A binder at this site on an acyl-CoA thioesterase from the Terrabacteria group faced a problem of mixed chemistry. Valine and isoleucine side chains lay on strands among charged and polar ones, with a short loop on one side and the start of the protein chain on the other. Covering such a surface means shielding its nonpolar groups without leaving the polar ones cut off from both water and hydrogen-bond partners.

Target sequence: MTTEGLLVAEKEIEVNGYDIDAMGVVSNIVYIRWFEDLRTAFINQHMNYSTMINQGISPILMKTEAEYKVPVTIHDKPVGRIYLVKASKMKWVFQFEIVSAHGVHCIGTQTGGFYRLSDKKITSVPQVFQDILATK

Starting binder, a nanobody: QVQLVEYGGGSVQAGGYLRLSCVASGSSSIFFLMGWYRQAPGKERELVASILTNGDTYYADSVKGRFTISRDNAKNTVYLQMNSLKPEDTAVYYCAAYRPGLTYRQYWGQGTQVTVSS

All structures and outcomes here came from computer prediction, and real molecules may behave differently. Residues are numbered sequentially along each chain, without an antibody numbering scheme. Each mutant was built from, and compared with, the incumbent, the best design up to that point.

## Position 102

Leu102Arg, in the binder's CDR3 loop, ranked better and became the incumbent. The leucine had rested against the target's Thr3, Glu4, Gly5, Val85 and Gln95. Arginine retained Thr3 and Gln95, including a backbone hydrogen bond to the latter, and formed no salt bridge with Glu4. The contacts did not explain the gain, though a long hydrophobic side chain may have been poorly suited to this largely polar edge.

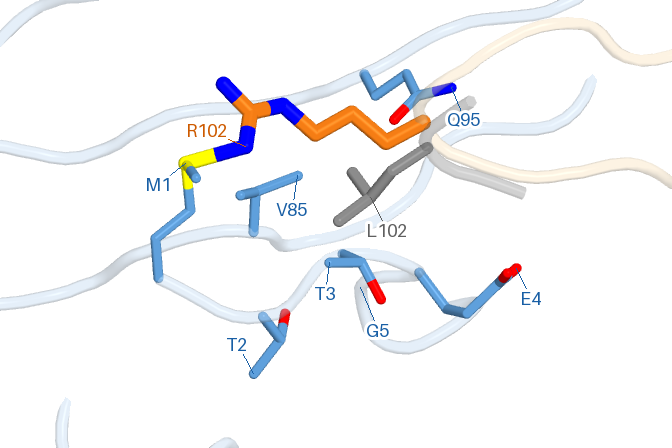
Leu102Arg near target Thr3, Glu4, Val85 and Gln95, with the old side chain gray, the new one orange and the target's residues blue. These views use one predicted model apiece and draw its polar contacts as dashes; the text goes by what most predictions agree on, which may be fewer bonds.

## Position 104

Tyr104Phe, also in CDR3, was predicted to weaken binding greatly. Both rings lay against the target's Lys69, Val104 and Ile107, and the tyrosine had shown no hydrogen bond. Only the hydroxyl had been removed, so it evidently mattered to the prediction for a reason the contacts did not reveal.

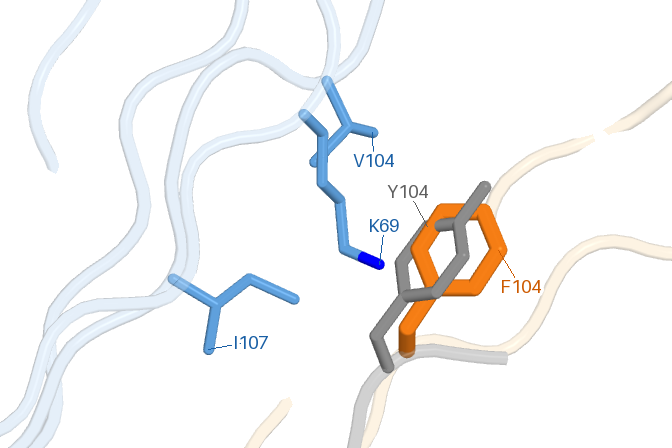
Tyr104Phe beside target Lys69, Val104 and Ile107.

## Positions 56 and 101

Asp56Ser in CDR2, combined with Gly101Thr in CDR3, ranked far worse. The aspartate's salt bridge with target Lys77 gave way to a glancing contact between serine and target Ala101, while threonine preserved the glycine's backbone hydrogen bond to target Gln95. Binder Leu33 gained target Val99, and binder Leu52 lost target Ala101. The missing charge pair was a plausible cause, but so was a branched residue constraining CDR3.

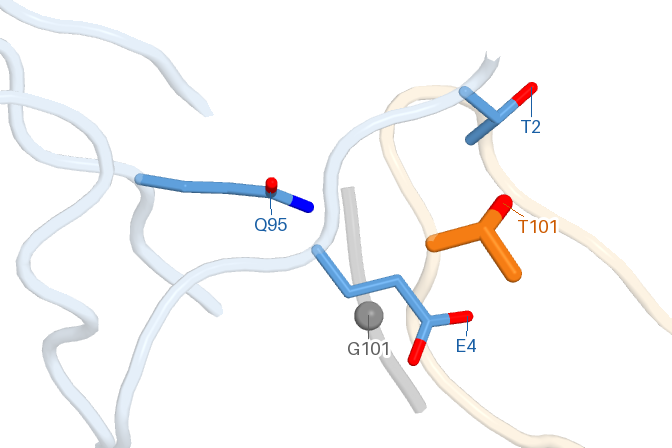
Gly101Thr with target Thr2, Glu4 and Gln95.

## Positions 52 and 101

Pairing Leu52Ala in CDR2 with Gly101Pro left the mutant ranked far below the incumbent. Leucine had covered Ser100 and Ala101 in the target's loop, where alanine made no lasting contact. Proline, which has no amide hydrogen and restricts the backbone, met target Tyr83, but binder positions 101 and 102 both lost their backbone hydrogen bonds to target Gln95. Binder Phe32 also left target Val79. Either mutation could have done the damage.

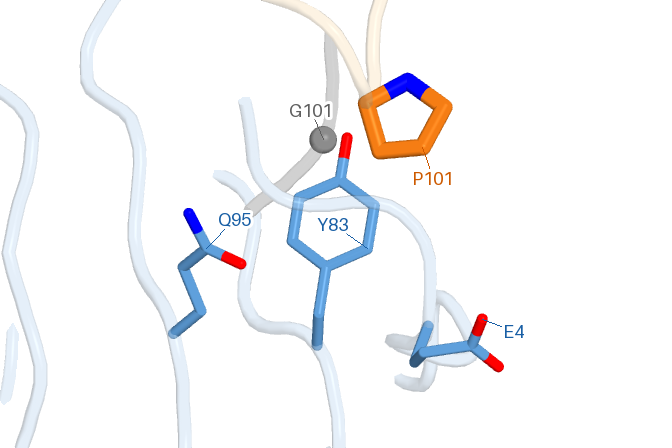
Gly101Pro near target Glu4, Tyr83 and Gln95.

## Positions 33 and 99

Leu33Ala in CDR1 and Arg99Gly in CDR3 together ranked far worse, and the mutant could not be placed reliably on the target. The leucine had nestled against target Ala101 and Gly103, whereas the arginine had only brushed target Glu4. Lost nonpolar packing, a floppier CDR3, or both may have been responsible.

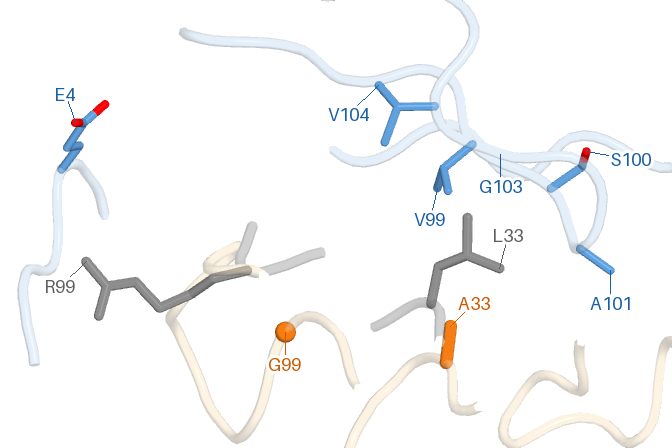
Leu33Ala and Arg99Gly with target Glu4 and the stretch from Val99 to Val104.

## Position 54

Asn54Glu, in CDR2, was predicted to weaken binding sharply. Asparagine had just grazed target Val79, and glutamate found no consistent partner. So small a change in contacts did not account for the result, although a negative charge may have been unwelcome at the rim of the interface.

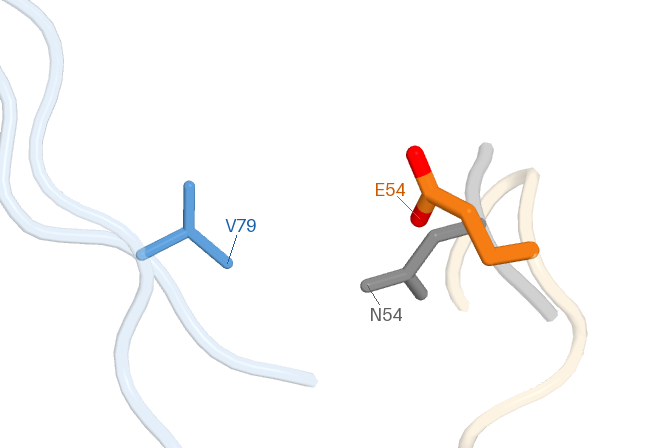
Asn54Glu near target Val79.

## Position 98

With Tyr98Lys in CDR3, the design ranked worse. Tyrosine had hydrogen-bonded to target Glu97 while lying against both that residue and target Val104. Lysine formed a salt bridge with Glu97 and still touched Val104. The charge pair apparently did not compensate for a rigid ring that offered broad packing and a hydrogen bond together.

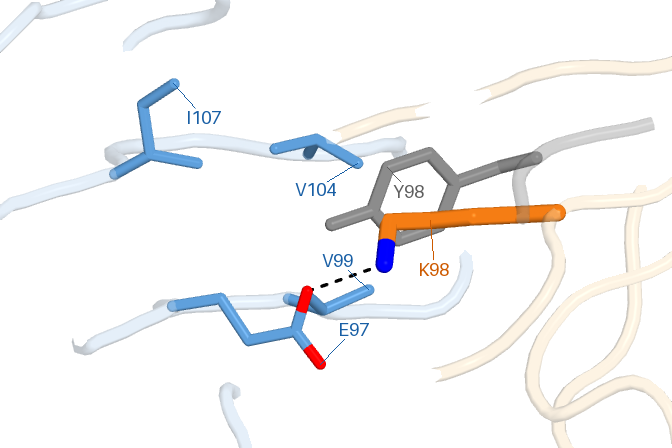
Tyr98Lys among target Glu97, Val99, Val104 and Ile107.

## Positions 98 and 101

A large drop in predicted binding followed Tyr98Arg with Gly101Arg. Binder Arg98 kept target Val104 but lost the hydrogen bond to Glu97, and binder Arg101 leaned on target Tyr83 instead of bonding to Gln95. The binder's Arg102 exchanged target Gln95 for a salt bridge with Glu4, its Thr103 reached target Glu97, and its Tyr104 left target Val104. The loop seemed to have rearranged at a cost the new charge pair could not repay.

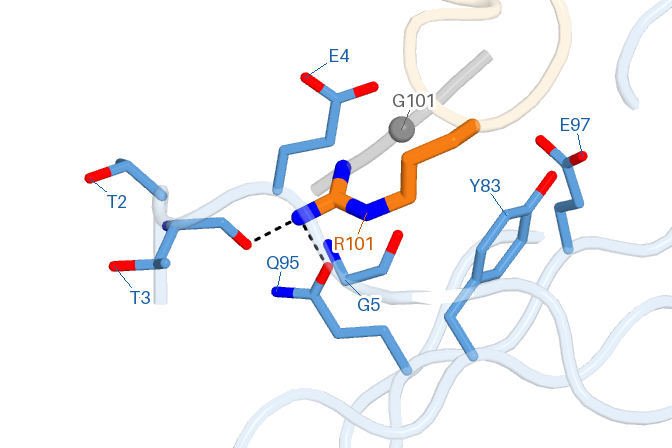
Gly101Arg near target Glu4, Tyr83, Gln95 and Glu97.

## Positions 52 and 98

Leu52Tyr together with Tyr98Trp ranked far worse and gave no trustworthy model of the complex. The original residues had fitted against target Ser100 and Ala101, and against target Glu97 and Val104, respectively. Both replacements were bulkier, and tryptophan lacked the hydroxyl, so crowding or a lost hydrogen bond could have been at fault.

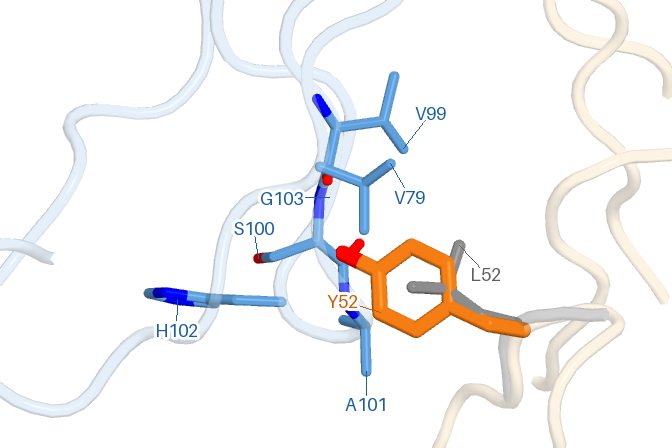
Leu52Tyr, overlaid on the earlier design's pose, beside target Val99, Ser100, Ala101 and His102.

## Position 99

Arg99Leu was predicted to weaken binding. The arginine's faint contact with target Glu4 disappeared, and leucine settled against nothing on the target. Arginine may have supplied a loose attraction to this acidic region or helped shape CDR3, but the contacts offered little evidence.

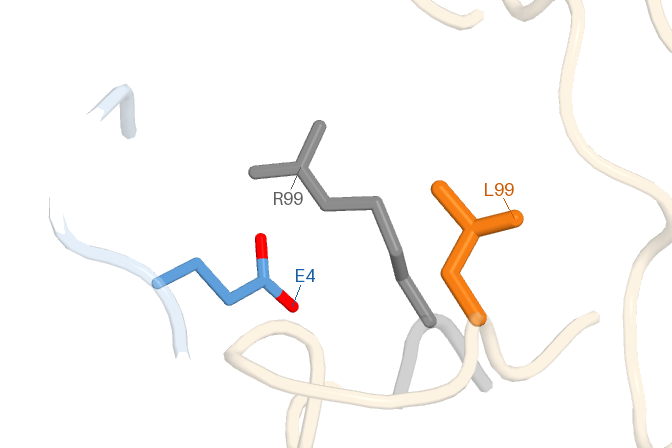
Arg99Leu near target Glu4.

## Position 102 again

Arg102Met ranked worse than the incumbent. Methionine touched the target's Glu4, Val85 and Gln95, much as the starting leucine had, but gave up Thr3 and the backbone hydrogen bond to Gln95. Since leucine and methionine both ranked below arginine, reaching Val85 with a hydrophobic side chain seemed to bring little benefit.

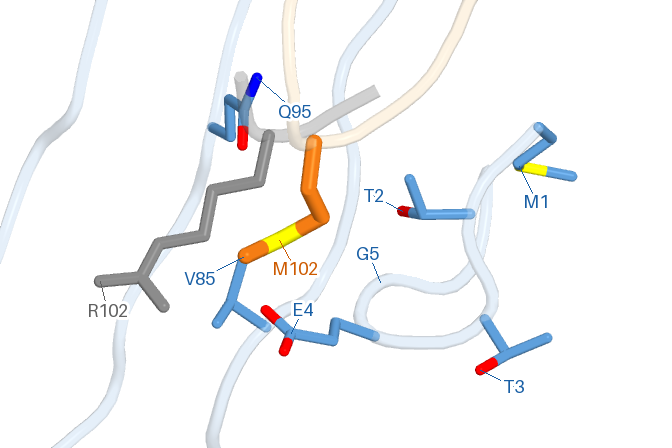
Arg102Met with target Thr3, Glu4, Val85 and Gln95.

## Position 32

Phe32Val, in CDR1, left predicted binding about unchanged, and the incumbent was retained. The ring had spanned target Val79, Arg81 and Val99, whereas valine reached only Val99. Elsewhere, binder Leu52 shifted from target Ala101 to Val99, binder Pro100 settled against target Tyr83 and Glu97, and binder Arg102 stopped packing against target Gln95. These adjustments may have offset the smaller side chain.

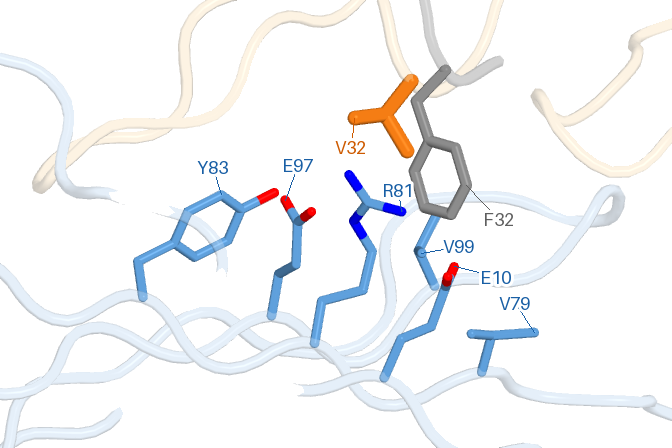
Phe32Val facing target Val79, Arg81 and Val99.

## Positions 54 and 100

Asn54Ser with Pro100Ser was predicted to strengthen binding, and both mutations were carried forward. Binder Ser54 gave up the faint contact with target Val79. In CDR3, proline had merely skimmed target Glu4, Tyr83 and Glu97, but serine hydrogen-bonded to Tyr83 and Glu97, and binder Gly101 added a backbone bond to Glu97. The binder's Leu33 and framework Leu47 gained target Val99 and His102, respectively, while its Tyr104 lost target Val104. The new hydrogen bonds offered the likeliest explanation, although neither mutation was tried alone.

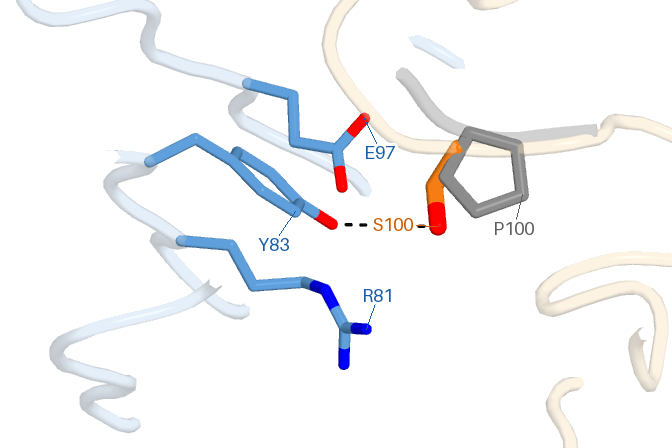
Pro100Ser with target Arg81, Tyr83 and Glu97.

## Position 52

Leu52Arg ranked far worse, and its placement on the target became uncertain. A compact hydrophobic side chain over target Ser100 and Ala101 had been replaced by a long, charged one that is costly to bury. Together with the alanine and tyrosine mutants, which carried other changes, this suggested a spot suited to leucine's size and nonpolar character.

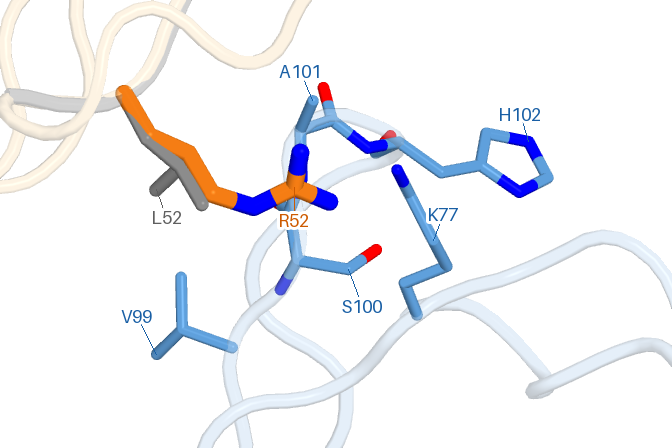
Leu52Arg, superimposed on the earlier design's pose, near target Lys77, Ser100 and Ala101.

## Positions 100 and 104

Combining Ser100Asn with Tyr104Ser was predicted to weaken binding substantially. Asparagine kept the hydrogen bond to target Tyr83 but not the one to Glu97, and the backbone of binder Gly101 lost Glu97 too. At binder position 104, the ring's contact with target Ile107 gave way to a light touch on Gln95 and Glu97. Both polar and nonpolar contacts had suffered, and their shares of the loss could not be separated.

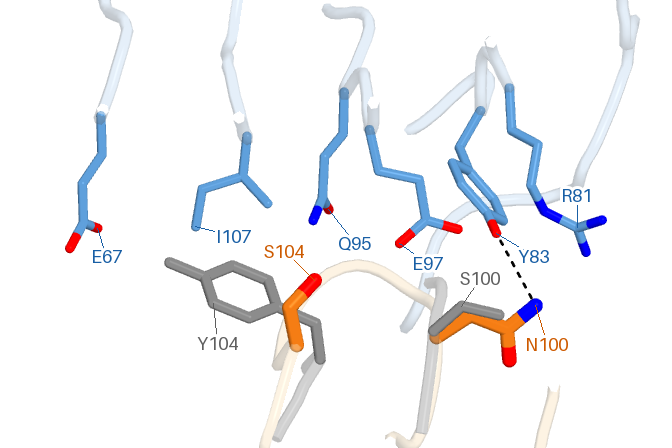
Ser100Asn and Tyr104Ser among target Tyr83, Gln95, Glu97 and Ile107.

## Positions 101 and 102

Gly101Ser with Arg102Pro ranked better and supplied the new incumbent. The glycine's backbone bonds to target Gln95 and Glu97 were replaced by a serine hydrogen bond to the backbone of target Gly5 and contact with Tyr83. Arginine had by now been lying against target Glu4, Val85 and Gln95, while proline sat against Thr2 and Glu4. The binder's Phe32, Tyr98 and Tyr104 gained target Glu97, Ile107 and Tyr83, respectively. The pair may have stiffened CDR3 in a shape that seated the aromatic rings better.

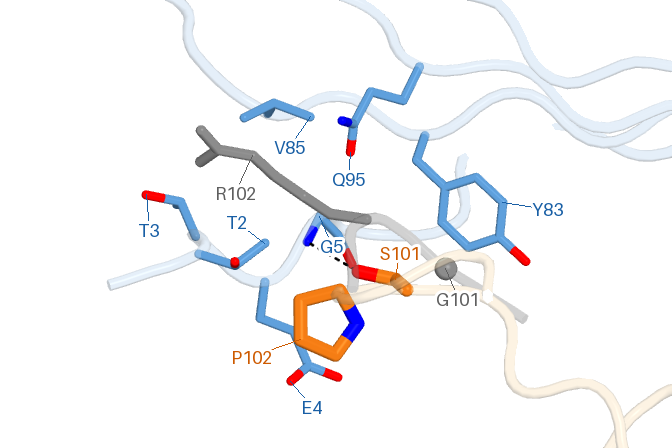
Gly101Ser and Arg102Pro near target Thr2, Glu4, Gly5, Tyr83 and Gln95.

## Positions 33 and 101

Leu33Gln accompanied by Ser101Asn ranked far worse. Glutamine hydrogen-bonded to the backbone of target Ser100 and kept Gly103, but surrendered the leucine's contacts with Val99 and Ala101. Asparagine retained the bond to target Gly5 and lay against Glu4, Gly5 and Tyr83. Meanwhile, binder Tyr98 lost target Ile107, and binder Ser100 lost its bond to target Tyr83. A polar group on a nonpolar patch, crowding in CDR3, or both could have outweighed the added hydrogen bond.

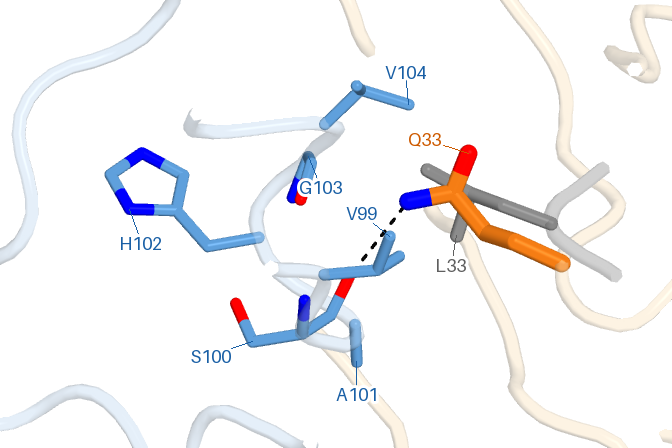
Leu33Gln against the target stretch from Val99 to Val104.

## What the predictions favored

The best design overall carried Asn54Ser, Pro100Ser, Gly101Ser and Leu102Pro relative to the start. It ranked far better than the starting nanobody, and its interface was modelled with confidence.

Final sequence: QVQLVEYGGGSVQAGGYLRLSCVASGSSSIFFLMGWYRQAPGKERELVASILTSGDTYYADSVKGRFTISRDNAKNTVYLQMNSLKPEDTAVYYCAAYRSSPTYRQYWGQGTQVTVSS

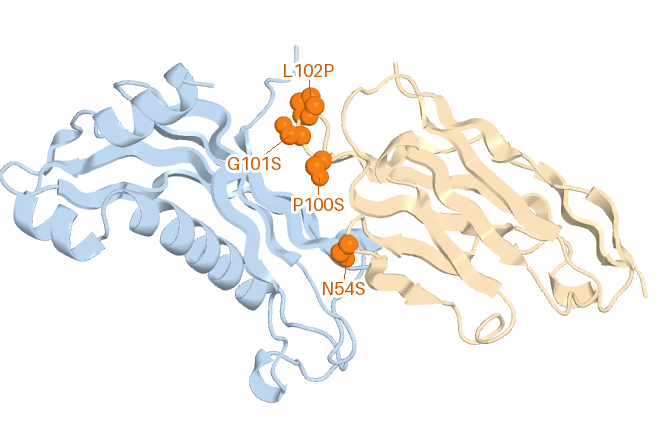
The whole final complex, with the target pale blue, the binder pale orange and the side chains that differ from the start as orange spheres.

Around the target's loop from Ser100 to Gly103, the predictions favored medium-sized hydrophobic residues, namely the binder's Leu33 and Leu52. They were supported by binder Leu47 and Tyr58 against target His102, and by a hydrogen bond from binder Ser50 to the backbone of target Ala101. Binder position 32, over target Val99, accepted either phenylalanine or valine.

On the strands, the predictions favored tyrosines at binder positions 98 and 104, which in the final model both touched target Ile107 and hydrogen-bonded to target Glu97 and Gln95, respectively. Between them, the preferred CDR3 had small hydroxyl side chains at 100 and 101, bonding to target Tyr83, Glu97 and the Gly5 backbone, followed by proline against the start of the target chain. That evidence came from paired mutations.

The changes to avoid were arginine at binder position 52, glutamate at 54, lysine at 98, leucine at 99 and loss of the hydroxyl at 104. Mutants that removed binder Asp56, replaced Leu33 or put anything larger than serine at 101 also ranked poorly, though always alongside another mutation. A new salt bridge or hydrogen bond was not enough when it came at the expense of close packing.